The target is a triacylglycerol lipase from Panagrolaimus.

Target sequence: MQIKIRRLIEAVYNYTDSKVDIIAHSLGAAVSRKAILGGKCVDTNETIGDPLTFMIDTFISLAGVAYGAESCPIFLESCNEKNGFNCKSGFIHDINAPNYRYEGDYSYYIYSNDDLIIGKNCCGHFCPELKNATDKSEHNDQNHLTIVSKTIEIQYTMLTEHFVIKDEQKDPK

Starting nanobody, numbered sequentially: QVQLQESGGGLVQAGGSLRLSCAASGSILRTGSTTWYRQAPGKQREWVATMLFDGNTQYASSVEGRFTLSRDNAKNTVYLQMNSLKPEDTAVYYCNLSRLKVRYWGQGTQVTVSS

The two are predicted to dock like this:
């Protein structure tokens, strides 16, 4: 899957002669981060390729799996500790190993505190947190799916202005 | 307005070294990413190396270990130190600054590596 995403990034980059913007939802965020990072597959050791960071302008993790999904039992194939989305997996460790922003010139993460699919605690890390992100957009009262439509204007402003509008967040009551 | 000027190209024997410079007008290198590309006649443009906003660097596997990026903020210049040059490194080298969705290009500098 990472290879197909890489080929899409390259095709868009070459066709438009412009850096690519990426909005990735849920598991797509983790897979897209690996596609950009490159290196080798954690399970097969197959070469993926060089970093594609130079092709990316803005990366948005939208209700994304960054440090894993809190409720991801290791007996499920998608949650295994090698290439799955369990917070202990080699894959999750690999995409969080760099100590710098590699997802593009700008990176953001959008999440809801009420997203029960992603959760909050992933081996001591905040599950949706994109390490070294440019900024973030925090929300309440949205689920894993409704966050997508609720934040359309925020996503657009991140892509076009590299700015996070705050009108979707309210002062504490 | 940003203008980029490459320099430092030339003819060198295999195994030799060159240092390319990419000087920007104005004090803007730290506000964008600077990328070196190269293009040989009849071939597609190839990514070589990138200096990210924060000064971190990434290299194409074909040049990693031989090429090194550095930045002098006082001179508003990014350098590409090219060591252990090979004939396949022969190309026109372009620097590119990407800032605020806008890409700025230099005119290129020729690097020729002879056997």

All structures and binding effects here are computed, not measured, and may be mistaken.

## Mutant 1

Problem: What is the binding verdict on S33N with L52K?

Solution: Unfavorable, with much weaker binding predicted. In the starting design, CDR1's S33 hydrogen-bonds to target K19 and D105, and CDR2's L52 rests against target Y100. The mutant cannot be placed reliably, so its contacts are unknown.

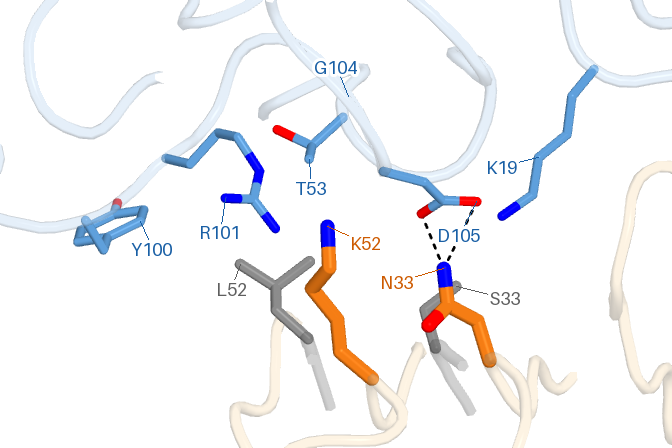
S33N and L52K near target K19, Y100 and D105, with old side chains gray, new ones orange and target residues blue. Dashes in these pictures mark polar contacts in a single prediction; some don't hold up in repeat predictions, and the text doesn't count them.

## Mutant 2

Problem: After S33K and L52Y, does the binder attach better?

Solution: No, it is predicted to attach far less well, and its position is uncertain. Lysine in place of the small serine might crowd and repel target K19.

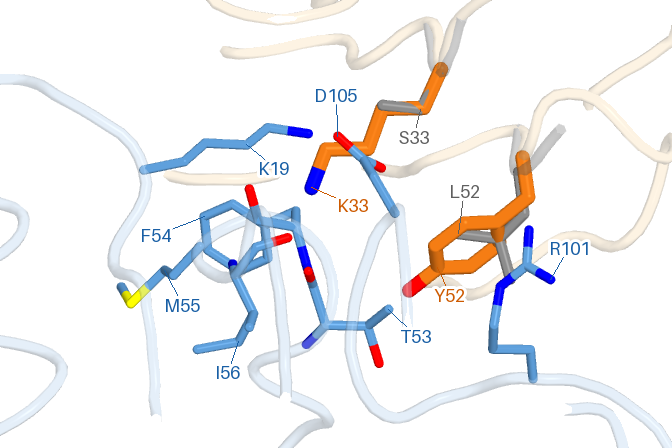
S33K and L52Y overlaid on the earlier pose, near target K19 and D105.

## Mutant 3

Problem: Are S33T and Q58T worth making?

Solution: Probably not; predicted binding falls steeply, with no dependable pose. Threonine keeps serine's hydroxyl but adds a branch. In CDR2, it may be too short to replace Q58, which touches target P51 and hydrogen-bonds to target T53.

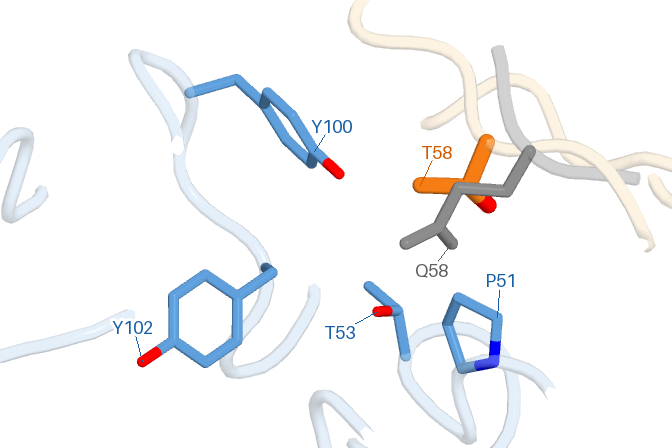
Q58T near target P51 and T53.

## Mutant 4

Problem: Would T50F and R103N tighten or loosen the grip?

Solution: Tighten it, the prediction says. CDR2's T50 only grazes target F54, whereas phenylalanine packs against both target T53 and F54. In CDR3, N103 keeps a hydrogen bond to target D17's backbone but loses arginine's salt bridge to D17 and its contacts with target Y13. Binder T35 also gains packing with target F54, and binder L52 now meets target D105. Better hydrophobic packing plausibly outweighs the losses, though neither mutation is tested alone. This becomes the working design.

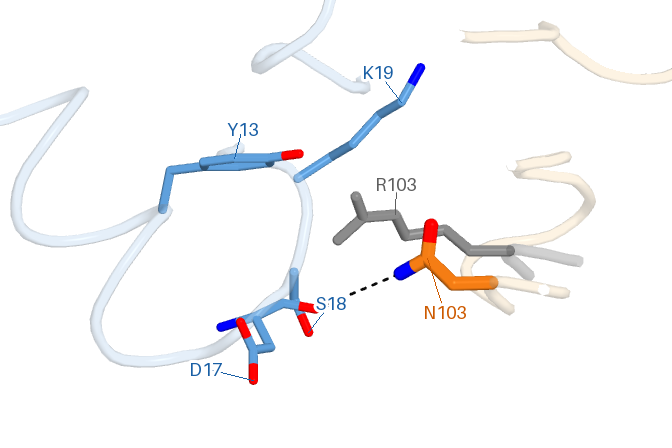
R103N near target Y13 and D17.

## Mutant 5

Problem: Does the S33V, F53S mutant lose affinity?

Solution: Yes, a large loss is predicted, and the pose is unresolved. Valine lacks serine's hydrogen-bonding hydroxyl, while F53S removes a CDR2 ring that lies against target D105 and Y106.

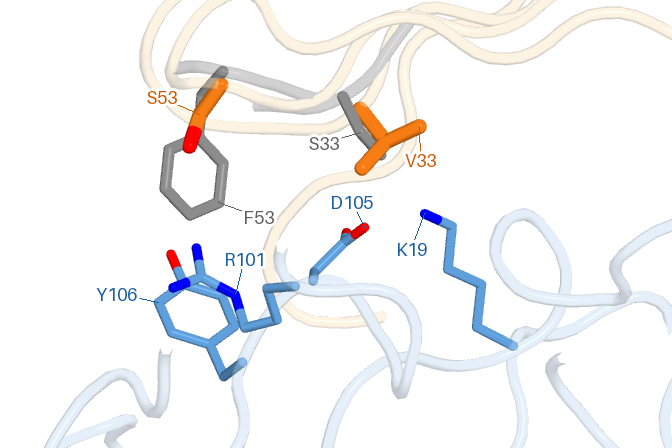
S33V and F53S overlaid on the earlier pose, near target K19, D105 and Y106.

## Mutant 6

Problem: Suppose L52H and K101F were present. Would this be a poorer binder?

Solution: Yes, a far poorer one by prediction, with no trustworthy pose. CDR3's K101 forms salt bridges with target D21 and D57, which phenylalanine cannot do. Replacing L52 beside target D105 may also contribute.

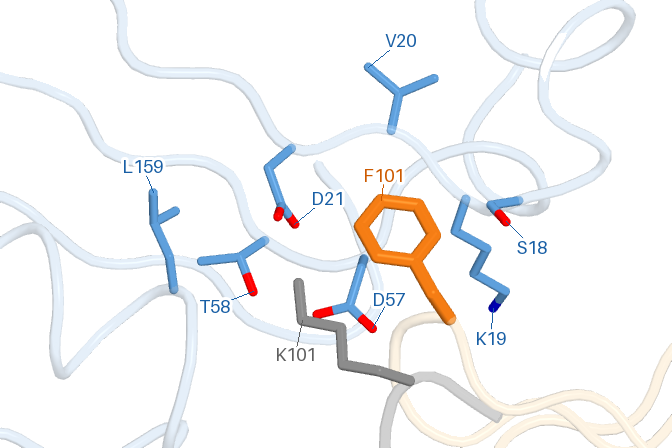
K101F overlaid on the earlier pose, near target D21 and D57.

## Mutant 7

Problem: How does binding fare with L52E and D54G?

Solution: Unfavorably, as weaker binding is predicted. Binder residue 52 trades packing on target D105 for a salt bridge with target R101, while CDR2's position 54 has no stable contact either way. An acid near D105, or glycine's flexibility, may cancel the bridge's benefit.

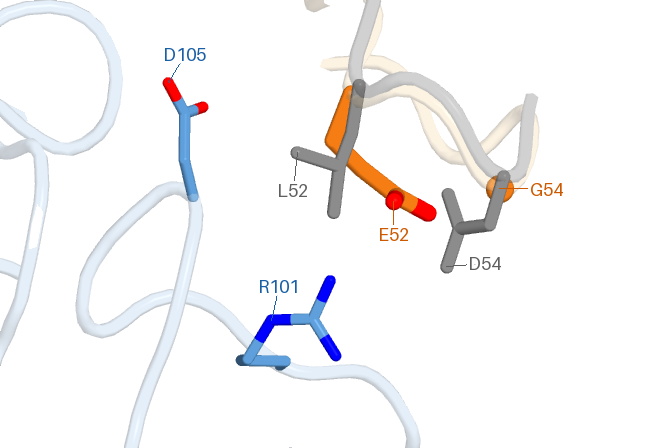
L52E and D54G near target R101 and D105.

## Mutant 8

Problem: Do S33R and D54A help the binder attach?

Solution: No, it is expected to attach much less well, and no convincing pose emerges. Binder D54 has no lasting contact to lose, so suspicion falls on the bulky, positive arginine beside target K19.

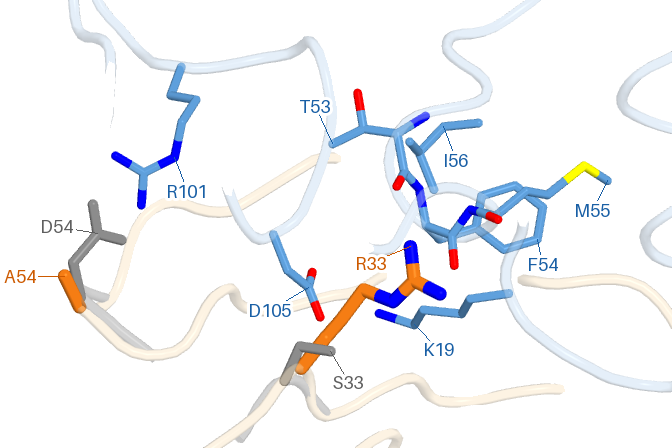
S33R and D54A overlaid on the earlier pose, near target K19 and D105.

## Mutant 9

Problem: Is it worth trying S33V with L52G?

Solution: Probably not; binding is predicted to drop sharply. Valine touches target D105 but loses both of serine's hydrogen bonds, and glycine gives up leucine's packing. Binder T35 also leaves target F54. A new salt bridge from binder D54 to target R101 apparently cannot compensate.

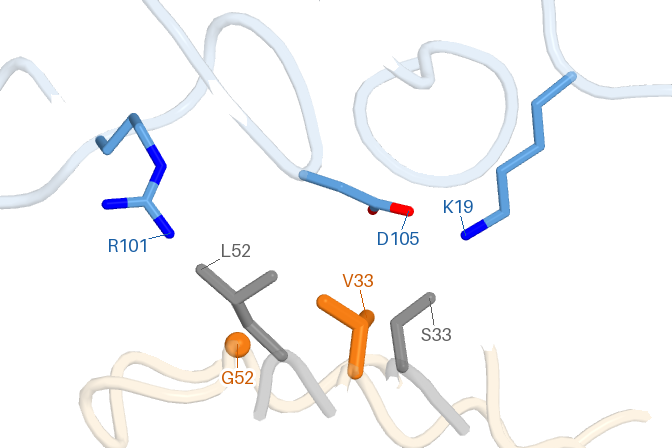
S33V and L52G near target K19, R101 and D105.

## Mutant 10

Problem: Do G32A and L100S make the grip tighter or looser?

Solution: Tighter, as modelled. CDR1's position 32 makes no stable contact before or after. In CDR3, S100 brushes target D57 and H162, where leucine had no steady partner. Binder K101 loses its salt bridge to target D57 and a hydrogen bond to target L159's backbone, so the contacts do not explain the gain. Both mutations join the working design.

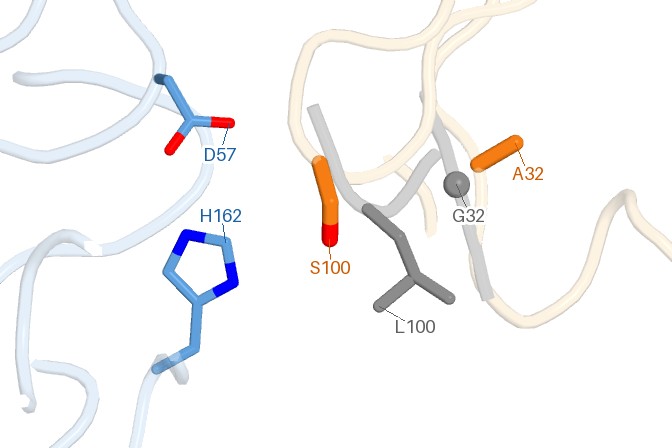
L100S and G32A, with target D57 and H162.

## Mutant 11

Problem: Is affinity lost with L29I, T31I and L52N?

Solution: No, predicted affinity rises. CDR1 positions 29 and 31 still have no steady partners. N52 replaces leucine's packing on target R101 and D105 with a hydrogen bond to R101's backbone. Binder D54 gains a salt bridge to target R101, binder Q58 packs against target Y100, and binder K101's backbone hydrogen-bonds to target D57. A compact amide may suit this polar loop, although the mutations cannot be separated. All three enter the working design.

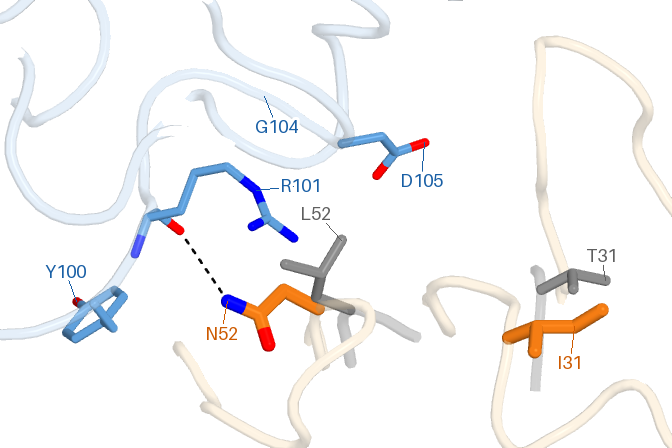
L52N and T31I, with target Y100, R101 and D105.

## Mutant 12

Problem: Suppose the binder carried D54E and N56S. Would it be poorer?

Solution: No, it is predicted to be about as good. Glutamate preserves the salt bridge to target R101, and serine at CDR2's position 56 still touches target Y100. These conservative mutations are not kept.

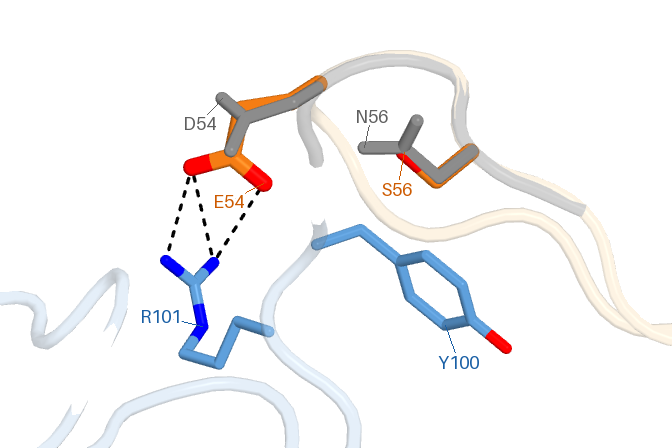
D54E and N56S near target Y100 and R101.

## Mutant 13

Problem: What is the verdict on T35N, N56L and R99N?

Solution: Unfavorable, with weaker binding expected. N35 still meets target F54, L56 still meets target Y100, and CDR3's residue 99 shifts from grazing target Y106 to grazing K19. Binder N103 gains hydrogen bonds to target D17. Losses elsewhere may matter more: binder Y37 leaves target F54, binder N52 loses its hydrogen bond, and binder Q58 leaves target Y100.

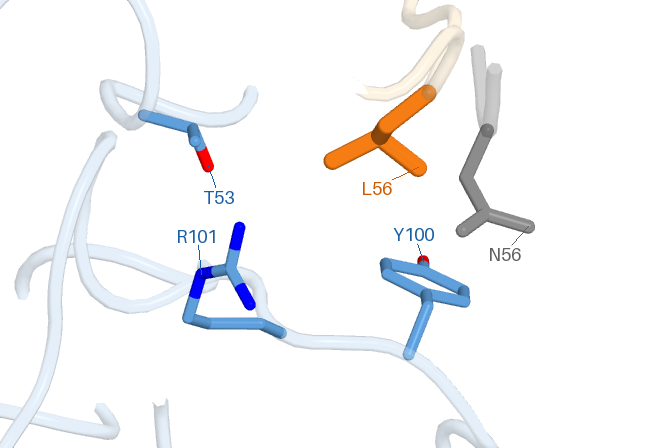
N56L near target Y100 and R101.

## Mutant 14

Problem: With S33Y and T35S, does the binder attach better than before?

Solution: No, predicted attachment is far weaker. Tyrosine packs on target D105 and reaches target K173's backbone, but serine's two hydrogen bonds vanish. S35 hardly reaches target F54. Binder F53 loses its packing and binder N52 its hydrogen bond, suggesting that the large ring displaces CDR2.

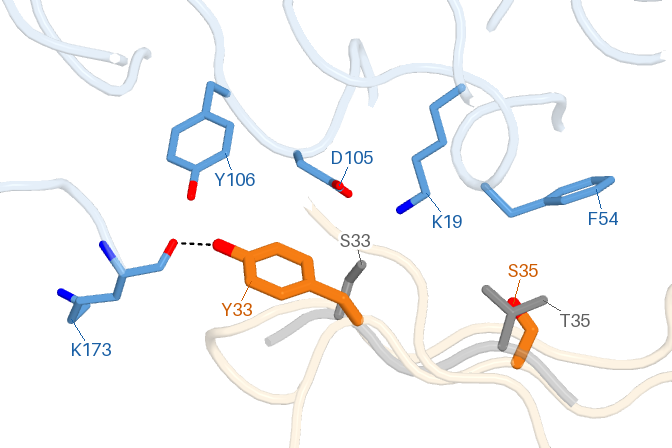
S33Y and T35S near target K19, F54, D105 and K173.

## Mutant 15

Problem: Would N56V and K101Y be worthwhile?

Solution: Probably not; binding is predicted to fall. Valine keeps the contact with target Y100. Tyrosine touches and hydrogen-bonds to target D21 and D57, but lacks the charge for lysine's salt bridge to D21. Binder N52's hydrogen bond and binder Q58's packing on target Y100 also disappear.

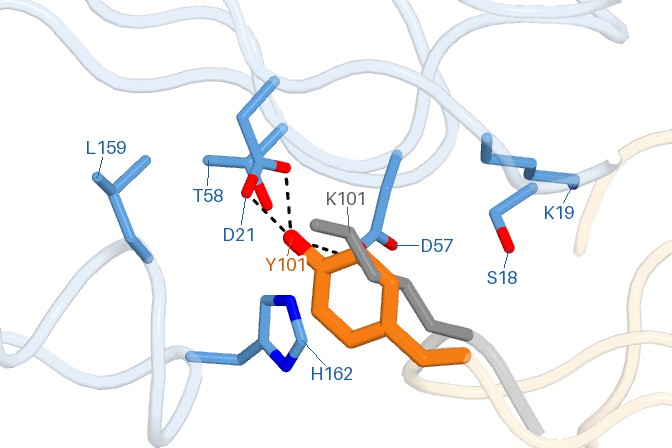
K101Y near target D21 and D57.

## Mutant 16

Problem: Would N52G and S100N tighten or loosen the hold?

Solution: Loosen it, according to the prediction. Binder S100 hydrogen-bonds to target H162 in the working design; asparagine keeps that bond and adds one to target Y106. Glycine, however, loses the bond to target R101's backbone, and binder D54's salt bridge and Q58's contact with target Y100 go too. These CDR2 losses probably dominate.

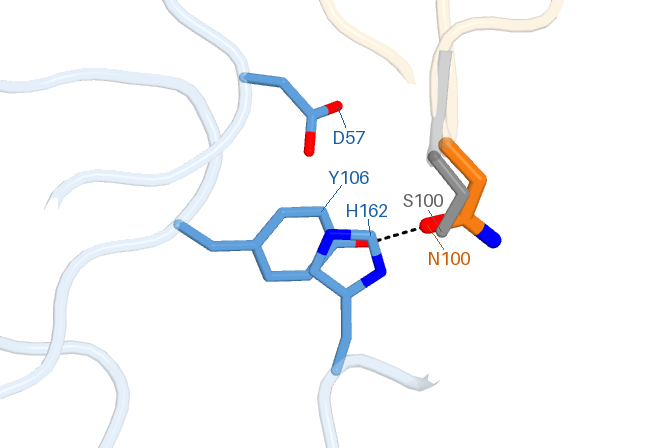
S100N near target Y106 and H162.

## Mutant 17

Problem: Does the F50W, K101Y mutant lose affinity?

Solution: Yes, predicted affinity declines. Tryptophan packs on target T53 and F54, as phenylalanine does. Tyrosine leaves target D21 and D57 for target T160 and L159's backbone. Binder Q58 gains a hydrogen bond to target Y100, while binder N52 loses its bond to target R101. The missing positive charge is a plausible cause, since every aromatic replacement of K101 accompanies a predicted loss.

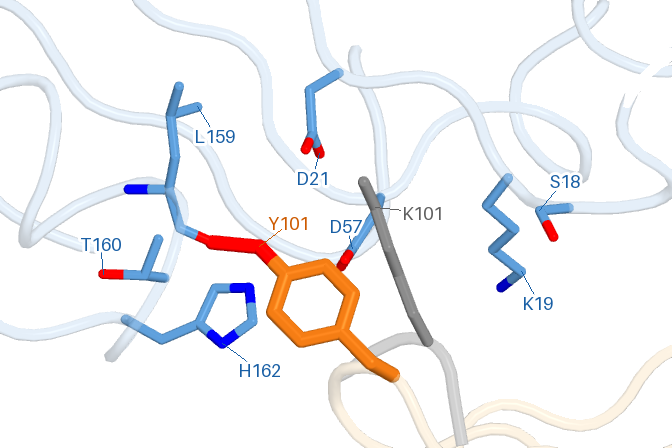
K101Y with target D21, D57, L159 and T160.

## What the predictions favor

The best design is mutant 11, carrying L29I, T31I, G32A, T50F, L52N, L100S and R103N. It has a confident pose and is predicted to bind far better than the start.

Final sequence: QVQLQESGGGLVQAGGSLRLSCAASGSIIRIASTTWYRQAPGKQREWVAFMNFDGNTQYASSVEGRFTLSRDNAKNTVYLQMNSLKPEDTAVYYCNLSRSKVNYWGQGTQVTVSS

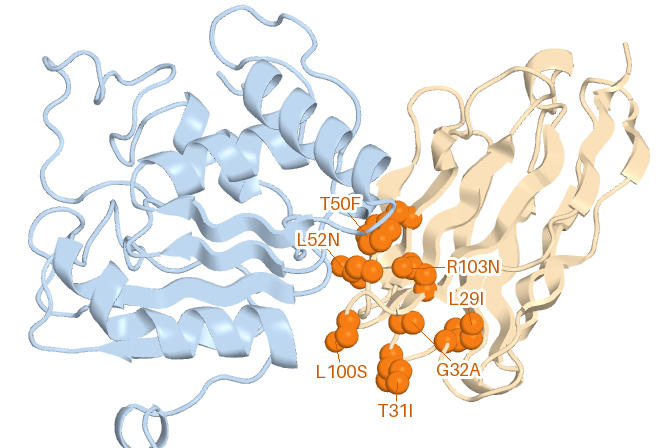
The final complex, with the target pale blue, the binder pale orange and mutated side chains as orange spheres.

The predictions favor enclosing the target's helical F54 with binder T35 and the aromatic Y37, W47 and F50. Around this core, binder Y37 hydrogen-bonds to target Y13, and framework residues R45 and S61 pair with target D17 and D50.

The target's loop from Y100 to D105 appears to suit a compact amide at binder position 52, an acid at 54, and packing from binder F53, N56 and Q58. In CDR3, the predictions favor a small polar residue at 100 facing target H162 and lysine at 101 facing target D21.

Above all, they favor keeping binder S33 for its hydrogen bonds to target K19 and D105. Every mutant replacing it is predicted to bind far worse, although each carries a second mutation. They also argue against aromatic rings at binder position 101, glycine at 52, and new contacts that come at the expense of those CDR2 already makes.